# Binder design against a MIP18 family-like protein

The target is a MIP18 family-like domain-containing protein from Actinomycetota.

Target sequence: MTAVTWPGEVVARDQAVAEKVWEALGTVQDPELDEPITDLKFVTTVEIDRGDDGPEVAVRLRLPTYFCAPNFAYLMVADAYDAVAALPEVSRTSVRLDDHFASDEINSGVAARAGFVGSFPTEAIGELEELRQTFQRKAYLASLDRMTKRLAADGVEFDAYTSLRIGDLPAGLETDSLMRRRSDVGLPLTEMSLVMVEHDGEAMSAERLPKRLRFAKSVRVSIEGNGIFCRGLLETRYGDEKTPGTRSGIGDLESADLGMPTLRSKS

Starting minibinder sequence: LFFFFKFFFFNYPFDEGYNKEVLIEKVEKVIESLREMKKYVEKRLEELGDDESNGAAREFLEFVLEMAKEQEKVFEKRLEKLKSQ

Structure prediction before any mutation:
């Protein structure tokens, strides 16, 4: 495949589009792992061709196994397509999954949806939405556990937890993540809203809180362990890649730029 | 640990909509991918060693290895049947 290594001004322009595409792909998450597909190294190539109507982008994805559940695979391919197609710099988008037993069906289904955006049946979307909501609830619980670890590190007494309101939380990544996940699952977001709530937003009693937080911790540990496993499995399947643990959130922008497949192909 | 949604959904039929030669190739690739998973899990088990602090991780990896071995046998039988037609 032709890499983006053109001389002069064309190379610079294609590089700028590629960076926008990579940033957009970085907003697409594996629903089970709650991590960007770019960080998980599921994006194999980003190719940019000049078409008559502007840049045409082709993205290829791969997953840790040939038999990953096709509904998860479909969601990631569709989300990647939507993210890149939304860029005003891009005239045409193609996203394809490689090395999967249902690749043809998934790739055809995403392409057909893109051609008839308003024609997809609501019923087909409903099953995938239920799957997404299930994992959004798990991501919320993981974010709650991370918040309680921050609170404990800051010296907040456990007795105070059921009285904490959103406005009491420290500024930072844990609060930002918790608020996003609360929004995803439909929980209250105002500064006066209680932090420790039931699934329906009602106040959580002090008697229930310890069991709830133990469950949230189990969910977080499971999600993070699954991510480590998937990164290692992908490396085993496709050879020598960066160790997944070296991309843990800090300096994500610099690491993502260095990890982009088209940038690594220049010699 | 329910990421098995992602790795262990082998119950749906492969044979609809494919000619036999395509289906054989797909089943062969499933088997190859299961063997790759086994190889990774075996390597991780060796890296863990016998340290008691790793008991949960060891139990998880042993379960995944057992499931991968079971599924490999299922698909090897399916492949044999397909090739005998």
């Amino acid at each position: 495949m032709t890499a983006v290594t053109w001389p002069g001004e064309v190379v610079a322009r294609d590089q700028a589009v590629a960076e926008k595409v990579w940033e957009a792909l970085g907003t697409v998450q594996d629903p089970e792992l709650d991590e960007p597909i770019t960080d998980l190294k599921f994006v194999t190539t980003v190719e940019i061709d000049r078409g008559d109507d502007g840049p045409e982008v082709a993205v290829r994805l791969r997953l840790p196994t040939y038999f990953c559940a096709p509904n998860f695979a479909y969601l990631m391919v569709a989300d990647a397509y939507d993210a890149v197609a939304a860029l005003p710099e891009v005239s045409r988008t193609s996203v394809r999954l490689d090395d999967h037993f249902a690749s043809d069906e998934i790739n055809s289904g995403v392409a057909a949806r893109a051609g008839f955006v308003g024609s997809f049946p609501t019923e087909a979307i409903g099953e995938l939405e239920e799957l997404r909501q299930t994992f959004q609830r798990k991501a919320y619980l993981a974010s709650l556990d991370r918040m309680t670890k921050r609170l404990a590190a800051d010296g907040v007494e456990f007795d105070a937890y059921t009285s904490l309101r959103i406005g009491d939380l420290p500024a930072g990544l844990e609060t930002d993540s918790l608020m996003r996940r609360r929004s995803d699952v439909g929980l209250p977001l105002t500064e006066m809203s209680l932090v420790m709530v039931e699934h329906d937003g009602e106040a959580m009693s002090a008697e229930r809180l310890p069991k709830r937080l133990r469950f949230a911790k189990s969910v977080r540990v499971s999600i993070e362990g699954n991510g480590i496993f998937c990164r290692g499995l992908l490396e085993t399947r496709y050879g020598d890649e960066k160790t997944p643990g070296t991309r843990s959130g800090i300096g994500d922008l610099e690491s993502a730029d260095l990890g982009m497949p088209t940038l690594r192909s220049k010699s | 640990l329910f990421f098995f949604f992602k790795f262990f959904f082998f119950n749906y039929p492969f044979d609809e909509g494919y000619n036999k030669e395509v289906l054989i190739e797909k089943v062969e690739k499933v088997i190859e991918s299961l063997r790759e998973m086994k190889k990774y899990v075996e390597k991780r088990l060796e890296e863990l060693g016998d340290d008691e602090s790793n008991g949960a991780a060891r139990e998880f990896l042993e379960f995944v290895l057992e499931m991968a071995k079971e599924q490999e046998k299922v698909f090897e039988k399916r492949l044999e049947k397909l090739k005998s037609q």

All structures here are modeled, so every effect on binding is a prediction rather than a measurement.

## Variant 1: F5Y

Is binding preserved when the starting binder, the initial reference, receives the replacement F5Y? Preserved and improved, the models predict.

The binder's loop residue F5 has no steady target contact. Y5 packs against target F135 and makes a backbone hydrogen bond to target E32. The pose shifts, bringing binder F2 onto target S222 and binder F4 onto target N226 and F229. Tyrosine adds only a hydroxyl, so the benefit may come largely from this reseating of the loop. This variant becomes the reference.

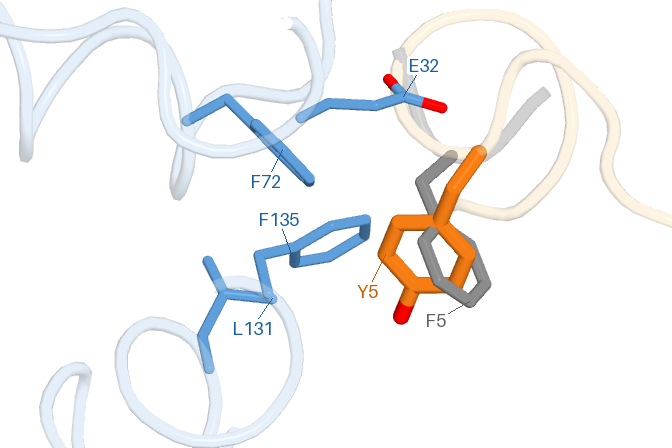
F5Y near target E32, F72, L131 and F135, with the old side chain gray, the new one orange and target residues blue. Each close-up shows one of several predicted models, with close polar atoms joined by dashes; the description keeps to bonds found in a majority of the models.

## Variant 2: F3M, F7L, S33I, L61N

Is this variant a weaker or stronger partner for the target? Far weaker, by prediction.

Binder M3 gains contacts with target K138 and N226, but L7 trades phenylalanine's broad packing around target P64, T65, F67, C68 and C230 for F229. In the helices, I33 loses serine's hydrogen bond to the target Y66 backbone, and polar N61 scarcely reaches F229. Any of these losses could contribute. The reference stays.

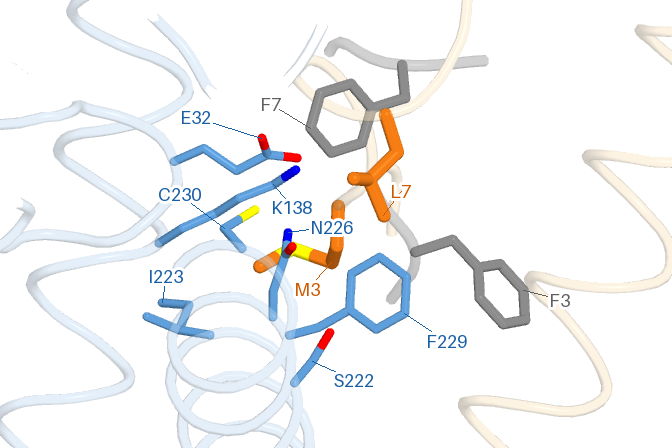
F7L and F3M near target E32, K138, N226, F229 and C230.

## Variant 3: F4I, K26M

Would these replacements disrupt binding? Yes, predicted binding suffers.

In the binder's loop, I4 keeps target N226 and F229 but loses C230. In the first helix, M26 has no amino group to maintain lysine's hydrogen bond to the target F101 backbone. Either loss may matter, and neither replacement is kept.

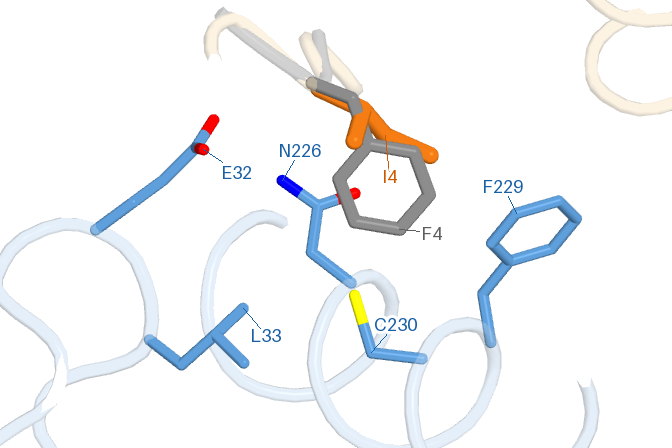
F4I near target N226, F229 and C230.

## Variant 4: Y18F, V30F, Y40S, F60V

Is this variant a poorer binder than the reference? Yes, it is predicted to be far poorer.

No reliable pose emerges, so only the old contacts offer clues. Binder Y18 hydrogen-bonds to target E105, which phenylalanine's side chain cannot do. Binder Y40 covers target F229, G232, L233 and T236, too much surface for serine. A larger residue at binder position 30 might crowd target Y66 and F101, while binder F60 has little contact to lose. The reference stands.

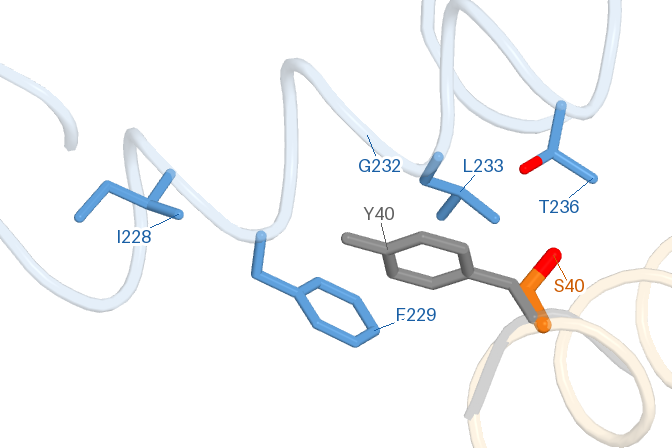
Y40S near target F229, G232, L233 and T236, with the variant laid onto the reference pose.

## Variant 5: F7H, F10I, F14Q, S33L

Do these replacements raise binding? They don't; they lower it sharply in the prediction.

Again the models settle on no dependable pose. The binder's loop phenylalanines 7, 10 and 14 pack against target surfaces that include F67, P70 and F101, respectively. Smaller or more polar side chains may suit these greasy surfaces poorly, and L33 cannot supply serine's hydrogen bond. None is carried forward.

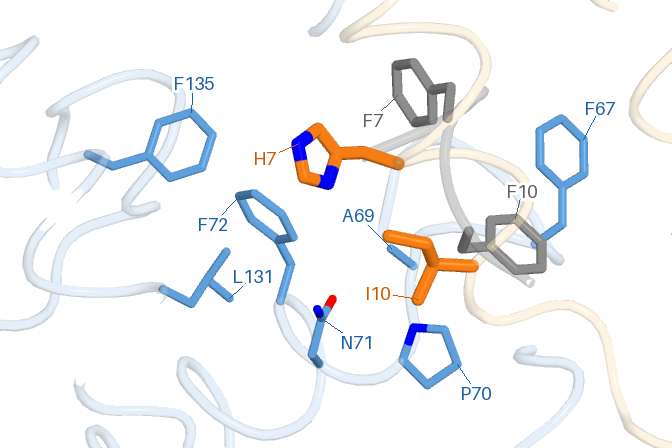
F7H and F10I near target F67, A69, P70 and F72, with the variant laid onto the reference pose.

## Variant 6: F4L, F7L, Y12P, V41T

Is binding preserved in this variant? Preserved, and predicted to improve.

Binder L4 retains target N226, F229 and C230 and adds E32, while L7 moves from phenylalanine's broad patch to T65 and F229. Binder P12 and T41 only graze target F101 and F229, where their predecessors packed, but binder P13 now rests on F101. The leucines may fit together well around F229, though no replacement is isolated. F7L also appears in variant 2, so it does not decide the outcome alone. This variant becomes the reference.

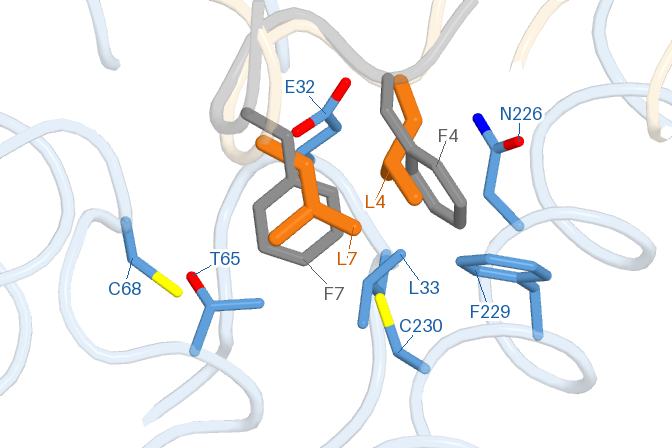
F7L and F4L near target E32, T65, N226, F229 and C230.

## Variant 7: F9Y, F10I, S33Y, Y40F

Is this variant a weaker or stronger partner? Much weaker, the models suggest.

Binder Y9 gains packing on target F67, A69 and P70, I10 loses F67, and F40 packs as tyrosine did. Binder Y33 hydrogen-bonds to target R237 instead of the Y66 backbone. Elsewhere, binder L4 loses target E32 and C230, and binder K6 loses target F72. New contacts apparently fail to offset a loosened loop. The reference is unchanged.

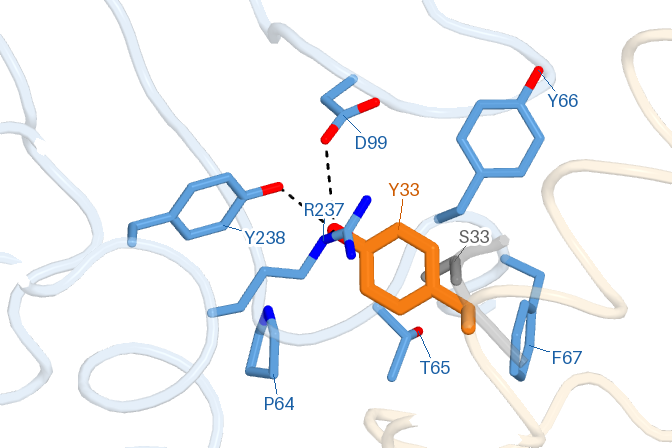
S33Y near target T65, Y66, F67 and R237.

## Variant 8: L4F, K6M, N19S, V30I

Would these replacements disrupt binding? Yes, it is expected to weaken.

The binder's loop residue K6 forms salt bridges with target D30 and E32. Neutral M6 keeps the backbone hydrogen bonds and packs more widely, but cannot pair with these acids, a likely cost. Binder F4 loses target C230 and gains L33, I30 still packs on Y66, and position 19 still lacks steady contact. The variant is dropped.

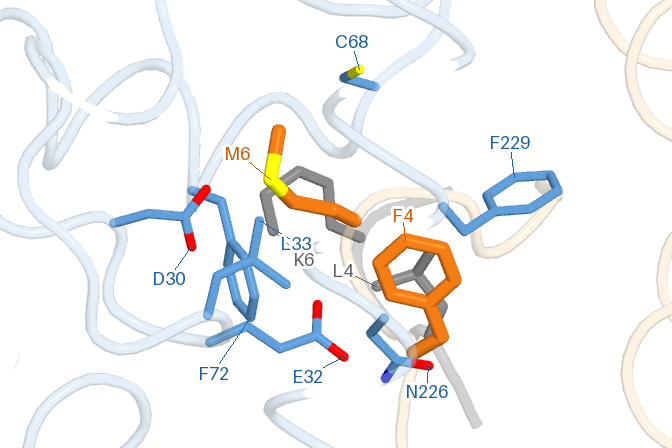
K6M and L4F near target D30, E32, F72, N226 and F229.

## Variant 9: F10L, V30M, E36W, M37L

Is this variant a poorer binder than the reference? Yes, far poorer in the models.

Binder L10 loses target F67. In the first helix, M30 extends from target Y66 to F67 and F101, W36 gains packing on T236 and R237, and L37 keeps methionine's partners. The pose shifts, pulling binder F2 off target S222 and binder L4 off target E32 and N226. Added helix bulk may be displacing the loop. The reference stays.

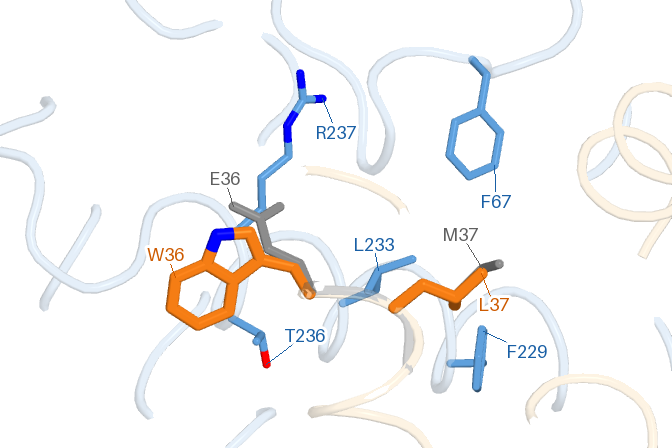
M37L and E36W near target F67, F229, L233, T236 and R237, with the old binder laid onto the new pose.

## Variant 10: F2N, F10L

Does this pair raise binding? It doesn't; predicted binding falls.

Binder F2 packs on target S222, whereas small, polar N2 merely brushes E32. Binder L10 still packs on target F67, so the lost ring at position 2 is the more visible explanation, though untested alone. Neither replacement is kept.

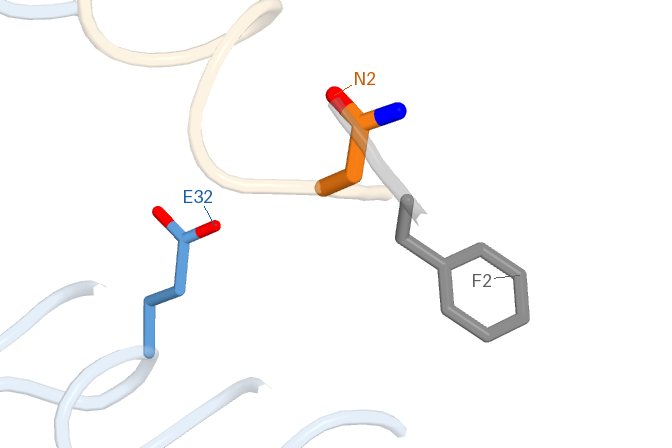
F2N near target E32, with the old binder laid onto the new pose.

## Variant 11: L4E, L34A

Is binding preserved with these replacements? No, the prediction is reduced binding.

Binder E4 forms a salt bridge with target K138 but abandons leucine's packing on E32, N226, F229 and C230. Binder A34 still touches target F67, with a smaller side chain. The charge pair probably cannot repay the lost hydrophobic packing. The reference stands.

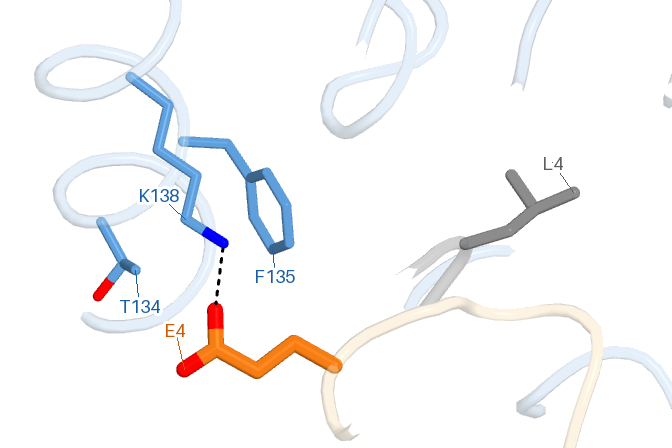
L4E near target T134, F135 and K138, with the old binder laid onto the new pose.

## Variant 12: K6Q, Y18F

Is this variant a weaker or stronger partner? Far weaker, according to the models.

Binder Q6 only grazes target N71, losing lysine's salt bridges, backbone hydrogen bonds and packing on F72. Binder F18 loses the hydrogen bond to target E105. The pose shifts, and binder F2 and L4 lose contacts too. Both replacements remove partners for target acids, which plausibly unseats the loop. The variant is set aside.

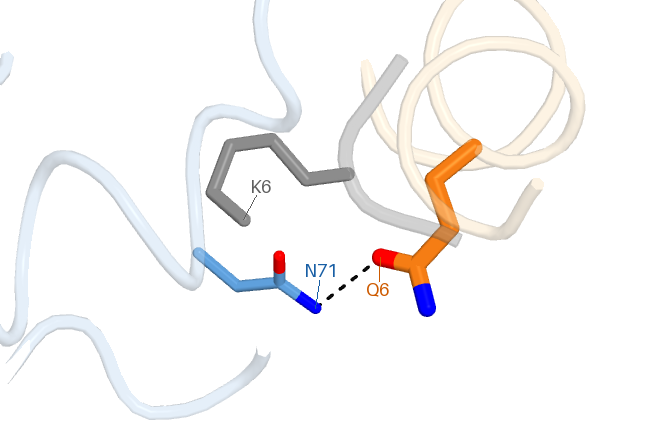
K6Q near target N71, with the old binder laid onto the new pose.

## Variant 13: L34I

Would L34I disrupt binding? No, predicted binding looks undisturbed.

In the binder's first helix, isoleucine packs on target F67 as leucine does, suggesting that either shape serves. Binder V30 gains F67, while binder F10 loses it and binder Y40 loses target T236, with little net effect. The reference keeps L34.

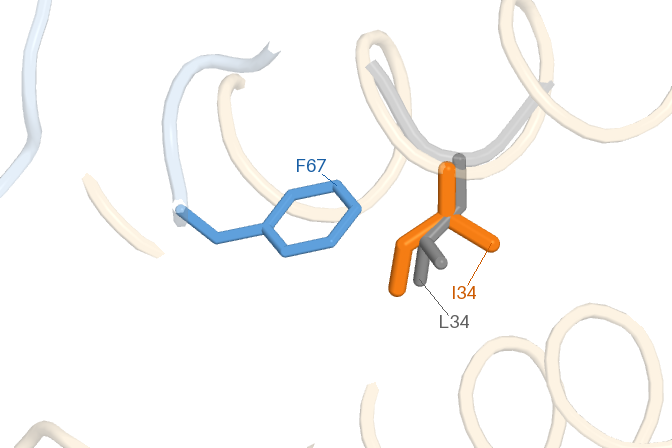
L34I beside target F67.

## Variant 14: E16D, F60L

Is this variant a poorer binder than the reference? Yes, it is modeled as poorer.

Neither acid at binder position 16 holds a steady contact. In the second helix, F60 packs on target F229, but L60 falls out of contact, and binder F2 also loses target S222. Leucine's shorter reach is a plausible cause. Neither replacement is kept.

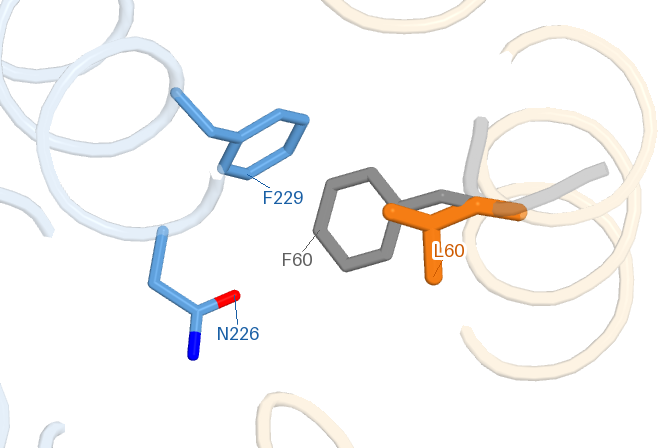
F60L near target N226 and F229.

## Variant 15: P13N, E16Y

Does this pair raise binding? It does, by prediction.

In the binder's loop, N13 gives up proline's packing on target F101. Y16 replaces a glutamate without steady contacts and packs on target F101, A102 and E105. Binder Y40 also loses target T236 but gains a hydrogen bond to the F229 backbone. An uncharged ring probably suits this aromatic, acidic patch better than glutamate, though N13 may contribute. This variant becomes the reference.

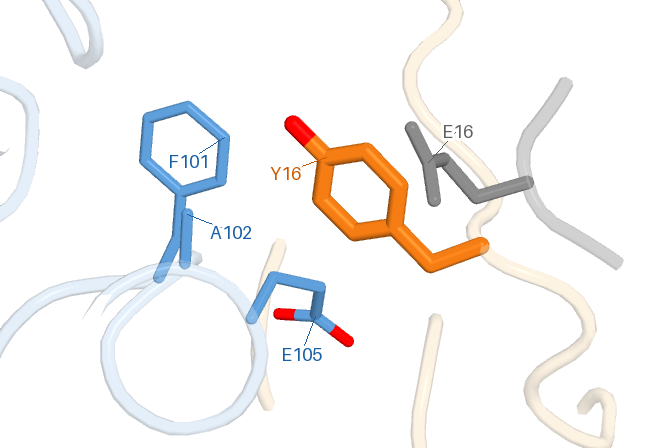
E16Y near target F101, A102 and E105.

## What this target wants from a binder

Variant 15 is the best design overall, predicted to bind far better than the start. It carries F4L, F5Y, F7L, Y12P, P13N, E16Y and V41T.

Final sequence: LFFLYKLFFFNPNFDYGYNKEVLIEKVEKVIESLREMKKYTEKRLEELGDDESNGAAREFLEFVLEMAKEQEKVFEKRLEKLKSQ

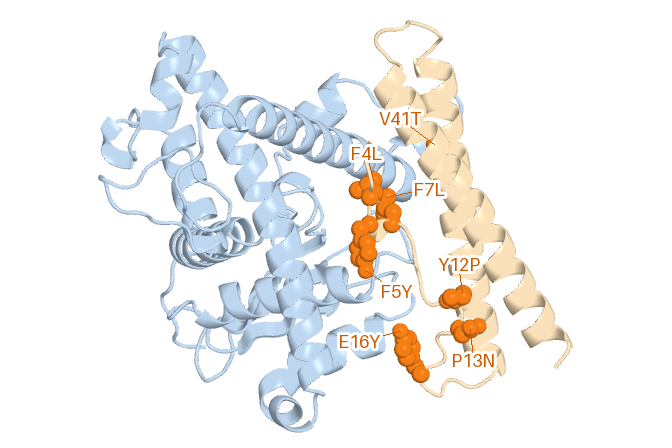
The final complex, with the target pale blue, the binder pale orange and side chains that differ from the start as orange spheres.

Most replacements come in groups, so individual preferences are inferences. In the binder's loop, the predictions favor a ring at position 2 against target S222, leucines at 4 and 7 around target F229, and tyrosine at 5 against target F135. The target's acids appear to need complementary partners: binder K6 for D30 and E32, and binder Y18 for D104 and E105. Binder F14 and Y16 cover target F101.

In the helices, the predictions favor binder K26 and a small S33, which hydrogen-bond to the target backbone at F101 and Y66. Medium hydrophobic side chains at binder positions 30, 34 and 37 meet target F67, while binder Y40, F60, L61 and V64 surround target F229.

The predictions argue against neutralizing binder K6, removing the hydroxyl of Y18, charging position 4, enlarging position 33 or shrinking F60. They also disfavor gaining contacts at the cost of pulling the loop off the target.